Substitutions in a nanobody against a HicB-like antitoxin

The target is a HicB-like antitoxin domain-containing protein from the Patescibacteria group.

Target sequence: MNKKKILNYLIIIEPDERTGTDEPCFSVYCPILGLADSGDTIEEAMANMTELIKFHLESLSKEGEPIPIEKPEKGIIGTLQVPLPKLAKLIPA

Starting nanobody, numbered sequentially along the chain: QVQLQESGGGLVQAGGSLRLSCAASGSISSDDIMGWYRQAPGKQREFVAISGENHTSYAGSVKGRFTISRDNAKNTVYLQMNSLEPEDTAVYYCNVKYEGDIYWGQGTQVTVSA

The two are predicted to dock like this:
Amino acid sequence: MNKKKILNYLIIIEPDERTGTDEPCFSVYCPILGLADSGDTIEEAMANMTELIKFHLESLSKEGEPIPIEKPEKGIIGTLQVPLPKLAKLIPA
Amino acid sequence: QVQLQESGGGLVQAGGSLRLSCAASGSISSDDIMGWYRQAPGKQREFVAISGENHTSYAGSVKGRFTISRDNAKNTVYLQMNSLEPEDTAVYYCNVKYEGDIYWGQGTQVTVSA
């Protein structure tokens, strides 16, 4: 019995706006593969990125290029809540 | 069985434009993903753009400068490259996913001089 292998890739999804229309959308980025995509919903952005990653990995494999993979011990992505200082000036990054 | 034929490469000065074409043989449909990759000497082949049925995607380094488009009646995908930079110098390859397999073209050289 052959064991199927599944690869896991970290993606970062951010709210965004479409150029020209300012309609809300979501951007999605896969850092280790250097891939970007978008969608009208989070679900659509994830689906589009999934299809892009599948196509990309198949294309690299067909050409014999090495496939980058995530290293599990590299770290954890999380968020922290900190108090807003008095009189703070905030700037979008 | 699909054969892909790229054309439109050449030498251009920085800031210039080129349009690449990739014609596919066979019964490619609008559902078949077609894409562009590029490979500079000594580097791995890297993603540039794809066109699926209702969606296009671009590498971050080319977004806003390059546009992929498609003429399904001609089984042809295009890459309009504007604001070219010397870092865009590479062999550009077309590919397609057809009936579960990936087919690659032979490549066309793009050289951007300073």

All structures and outcomes here are computed predictions, with no laboratory measurement behind them.

1. Q: What does S57R, in the nanobody's CDR2, do to the starting design? A: It is predicted to be severely damaging. S57 hydrogen-bonds to target D37 and rests against target L52, whereas the mutant has no reliable docking position. Arginine could complement the aspartate's charge, but may be too long for this spot.

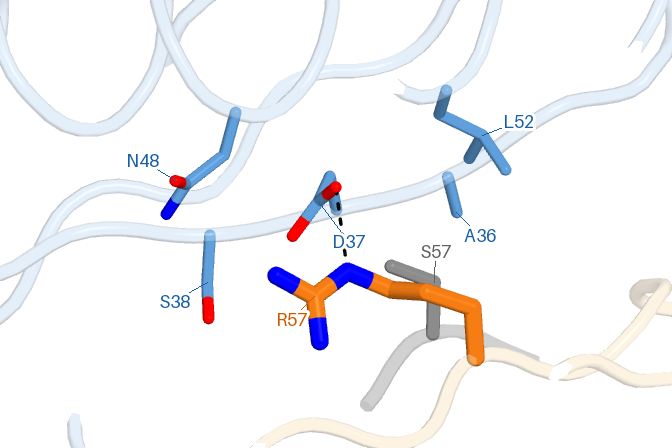
S57R near target D37, N48 and L52, with the old side chain gray, the new one orange and target residues blue. These views use one predicted model apiece and draw its polar contacts as dashes; some don't hold up in repeat predictions, and the text doesn't count them.

2. Q: How does H55R, also in CDR2, fare? A: It is computed to be favorable, and this mutant becomes the parent. Histidine hydrogen-bonds to target D37 and lies against D37 and N48. Arginine still touches both, forms salt bridges with target D37 and E51, and hydrogen-bonds to the N48 backbone. Its reach and positive charge appear to suit this acidic patch.

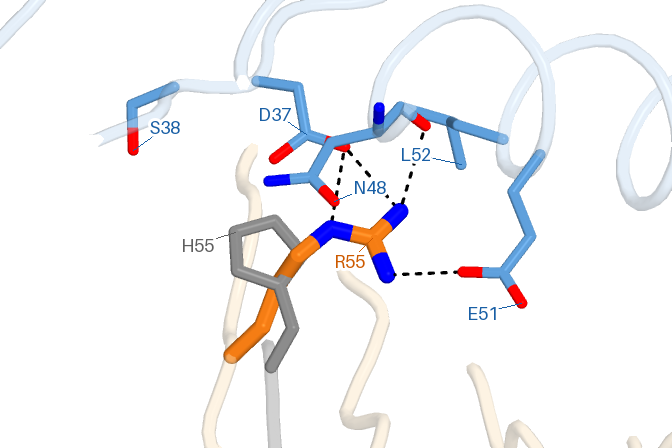
H55R with target D37, N48 and E51.

3. Q: What if R55N and Y58V in CDR2 come with I102N in CDR3? A: Together they are expected to reduce affinity sharply. No dependable pose emerges. Asparagine cannot make R55's salt bridges, and it is a polar substitute for I102, which lies against target F55, E58, S59 and K62. Nanobody Y58 only grazes target A36. The blame cannot be assigned to any one substitution.

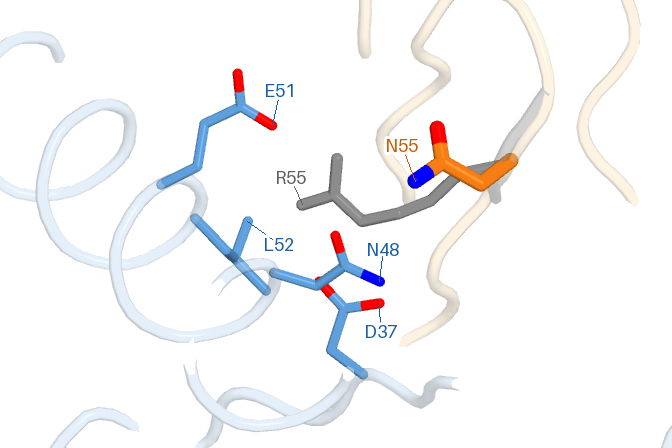
R55N, overlaid on the parent's pose, with target D37, N48 and E51.

4. Q: What comes of D31S in CDR1? A: It is predicted to be tolerated, with essentially no change, and the parent stays. Neither side chain makes a lasting contact with the target, which may be why the lost charge matters little.

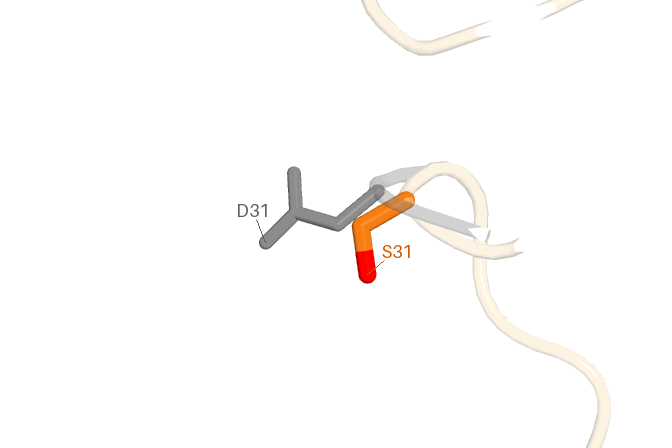
D31S, with no target residue near enough to draw.

5. Q: How does the design respond to I50E in CDR2? A: The substitution is computed to be highly unfavorable. I50 nestles against target L52 and F55, while the mutant cannot be placed with confidence. Burying a charge against these hydrophobic side chains is probably costly.

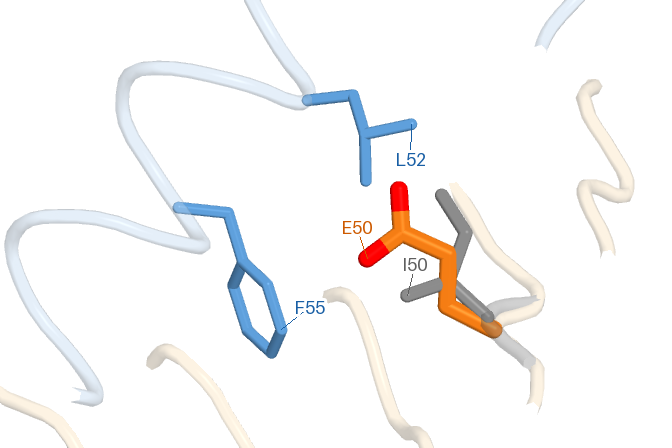
I50E, overlaid on the parent's pose, with target L52 and F55.

6. Q: What about I50V, R55L and I102K together? A: This mutant is predicted to be very damaging, and its placement is uncertain. Valine shortens the side chain facing target L52 and F55, leucine gives up the salt bridges to target D37 and E51, and lysine puts a positive charge near target K62. Any of these could contribute.

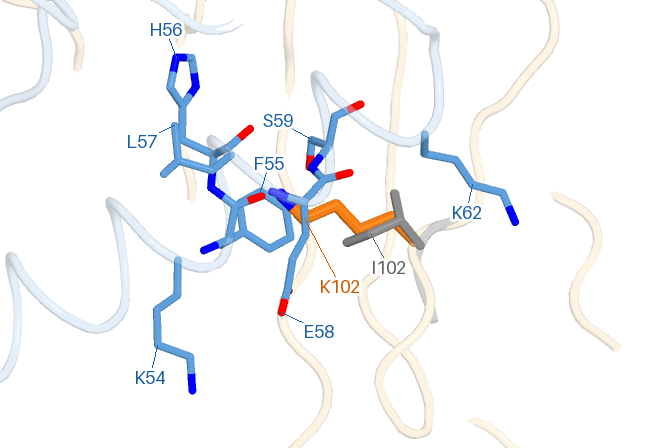
I102K, overlaid on the parent's pose, with target F55, E58, S59 and K62.

7. Q: Where does combining I33N in CDR1, I50E in CDR2 and K97H in CDR3 lead? A: A steep drop in affinity is expected, with no convincing pose. In the parent, all three positions touch target F55; I33 also meets target E51, and K97 forms a salt bridge with target E58. Because I50E does great harm alone, the mutant says little about the other two.

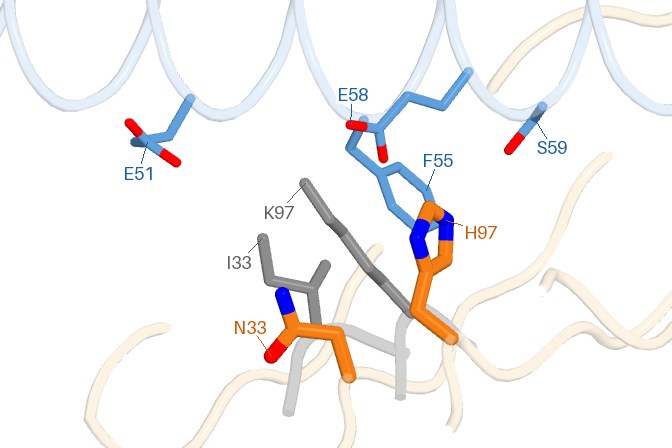
K97H and I33N with target E51, F55 and E58.

8. Q: What is the effect of S57W? A: It is computed to be strongly unfavorable. The parent's small serine sits against target D37 and hydrogen-bonds to it, but with tryptophan no binding arrangement is well supported. As with arginine, crowding is a plausible cause.

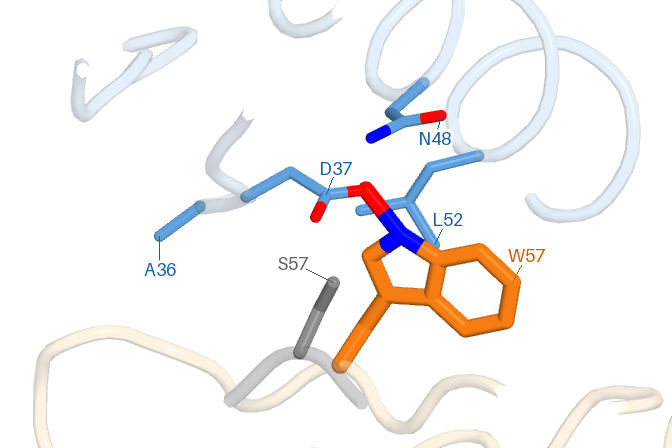
S57W with target A36, D37 and L52.

9. Q: How does I102Y compare with the parent? A: It is expected to reduce affinity greatly. Isoleucine fits against the target helix at F55, E58, S59 and K62, whereas tyrosine leaves the docking unresolved. An aromatic ring might seem a natural partner for target F55, but is perhaps too bulky here.

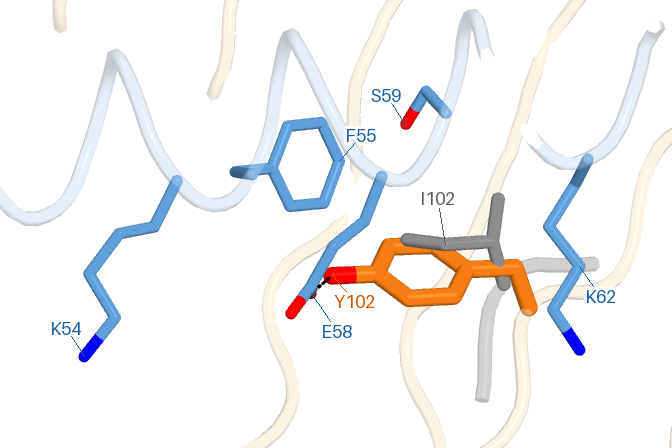
I102Y with target F55, E58, S59 and K62.

10. Q: What happens with R55L and S57M in CDR2 plus N95M in CDR3? A: The combination is predicted to be severely damaging, and yields no trustworthy pose. It removes polar groups that engage the target: R55 pairs with D37 and E51, S57 hydrogen-bonds to D37, and N95 hydrogen-bonds to S59 beside F55. Hydrophobic replacements presumably cannot compensate, though their separate effects are unknown.

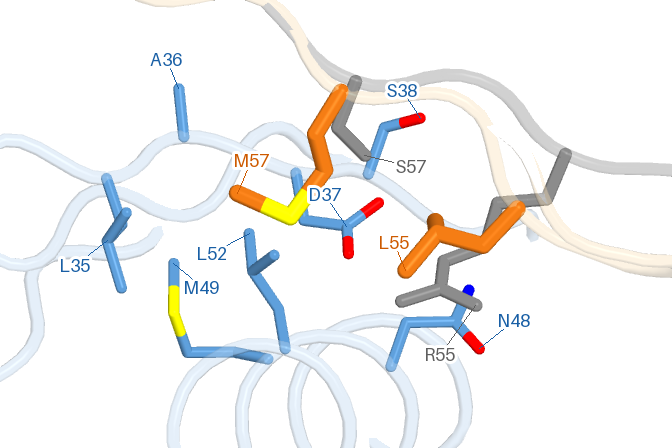
R55L and S57M, overlaid on the parent's pose, with target D37, N48 and L52.

11. Q: And I102R by itself? A: It is computed to be very unfavorable. Isoleucine's snug contacts with the target helix give way to an ill-defined complex, even though target E58 offers a possible charge partner. Taken with tyrosine, this suggests that the site prefers a compact, nonpolar side chain.

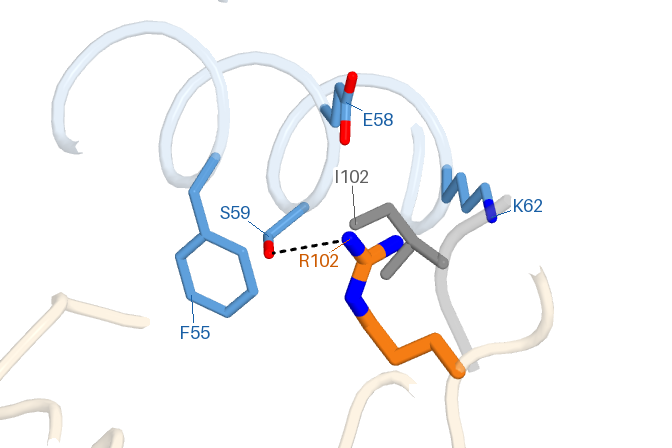
I102R with target F55, E58, S59 and K62.

12. Q: What does G52A in CDR2 do? A: It is expected to enhance affinity, so it joins H55R in the parent. Glycine has no stable target contact, and alanine just brushes target E51. So faint a contact hardly explains the gain; alanine may also steady the loop by limiting backbone freedom.

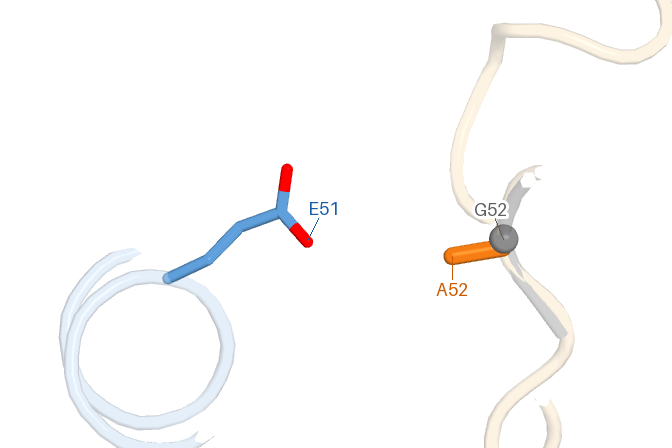
G52A with target E51.

13. Q: How does T56N in CDR2 turn out? A: Its computed effect is neutral, and it is not carried forward. Although its neighbors in the loop both touch target D37, position 56 makes no persistent target contact as either threonine or asparagine.

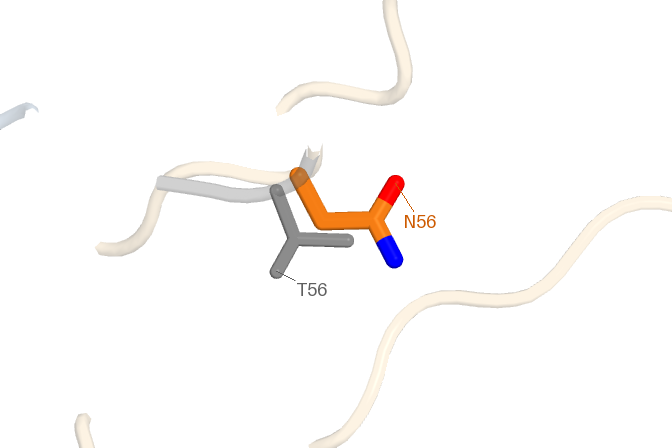
T56N, with no target residue near enough to draw.

14. Q: What follows from G35P at the end of CDR1? A: Predicted affinity falls steeply. Glycine only skims target F55, yet the proline mutant has no reliable pose. Proline restricts the backbone and lacks an amide hydrogen, so it may distort the strand supporting the binding face.

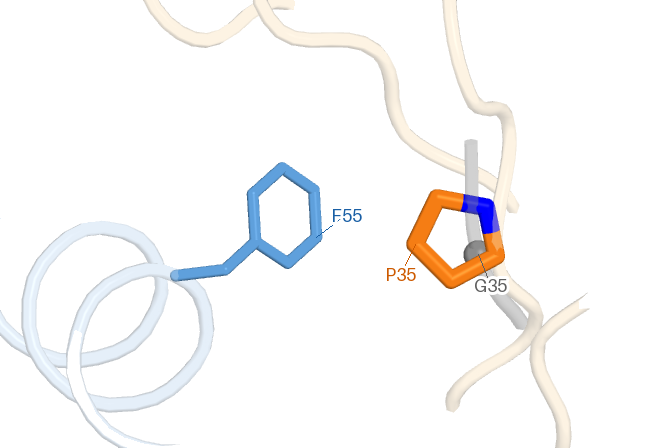
G35P with target F55.

15. Q: What does S57R do in the present parent, which carries H55R and G52A? A: It is again predicted to be highly damaging. This time arginine is modelled against target D37, replacing serine's hydrogen bond with a salt bridge, while nanobody R55 loses its hydrogen bond to the target N48 backbone. The two arginines may crowd each other, and an added salt bridge need not mean a better interface.

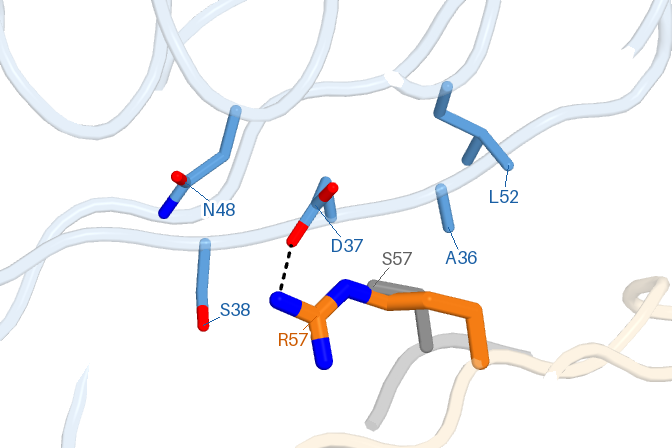
S57R with target D37, N48 and L52.

16. Q: How do S57A and Y58I in CDR2 fare alongside Y98H in CDR3? A: The trio is predicted to be advantageous and enters the parent. A57 stays against target D37 without serine's hydrogen bond, I58 grazes target A36 as tyrosine did, and position 98 still has no steady target contact. Elsewhere, nanobody K63 gains a salt bridge with target D16, and nanobody R45 loses touch with target E65. No single substitution can be credited, but the serine hydroxyl seems dispensable in this setting.

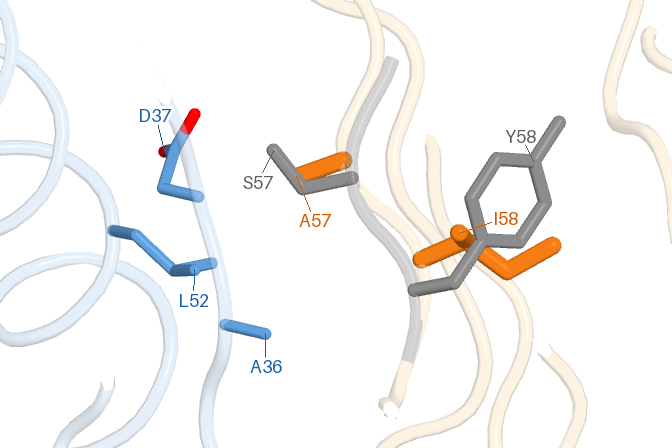
S57A and Y58I with target A36, D37 and L52.

17. Q: What results from D31S, A52G and I58Y together? A: The mutant is computed to be unfavorable, so the parent stands. Position 31 remains out of contact, G52 loses the light touch on target E51, and Y58 still skims target A36. Nanobody R55 no longer lies against target D37, and the K63 salt bridge to target D16 disappears. Gains between nanobody Y37, R45 and D101 and target S59, E65 and K62, respectively, apparently do not compensate. Since D31S alone was neutral earlier, the two reversions are the likelier cause.

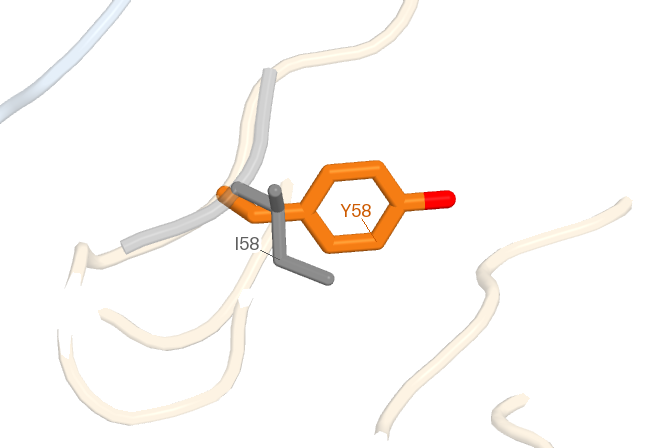
I58Y, with no target residue near enough to draw.

The best design is mutant 16, which carries G52A, H55R, S57A, Y58I and Y98H. It is predicted to be far better than the start, although its modelled interface is only moderately certain.

Final sequence: QVQLQESGGGLVQAGGSLRLSCAASGSISSDDIMGWYRQAPGKQREFVAISAENRTAIAGSVKGRFTISRDNAKNTVYLQMNSLEPEDTAVYYCNVKHEGDIYWGQGTQVTVSA

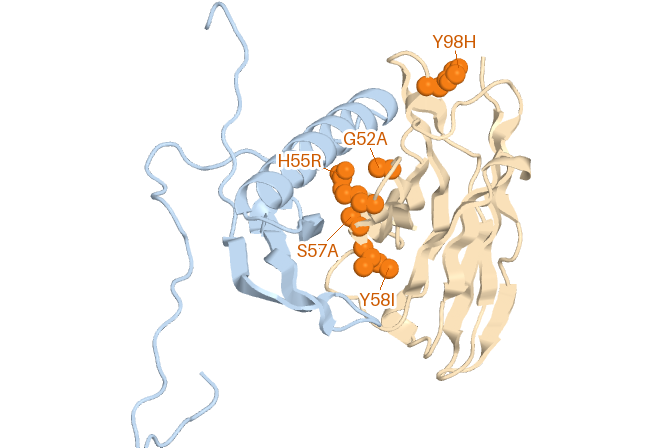
The final complex, with the target pale blue, the nanobody pale orange and side chains that differ from the start as orange spheres.

For this target, the predictions favor a hydrophobic center bordered by polar partners. Nanobody I33, F47, I50 and I102 cover target L35, L52 and F55, with isoleucine preferred over the replacements tried singly at 50 and 102. A long, positive side chain at nanobody position 55 suits target D37 and E51. The model also keeps salt bridges from nanobody K97, R45 and K63 to target E58, E63 and D16, and hydrogen bonds from nanobody Y37 to target H56 and from N95 and W104 to target S59, though none of these residues was changed alone. In CDR2, the predictions favor alanine over glycine at 52 and a small residue at 57, while nanobody positions 31 and 56 accept the polar swaps tried. They argue against a negative charge at 50, bulky side chains at 57 or 102, and proline at 35.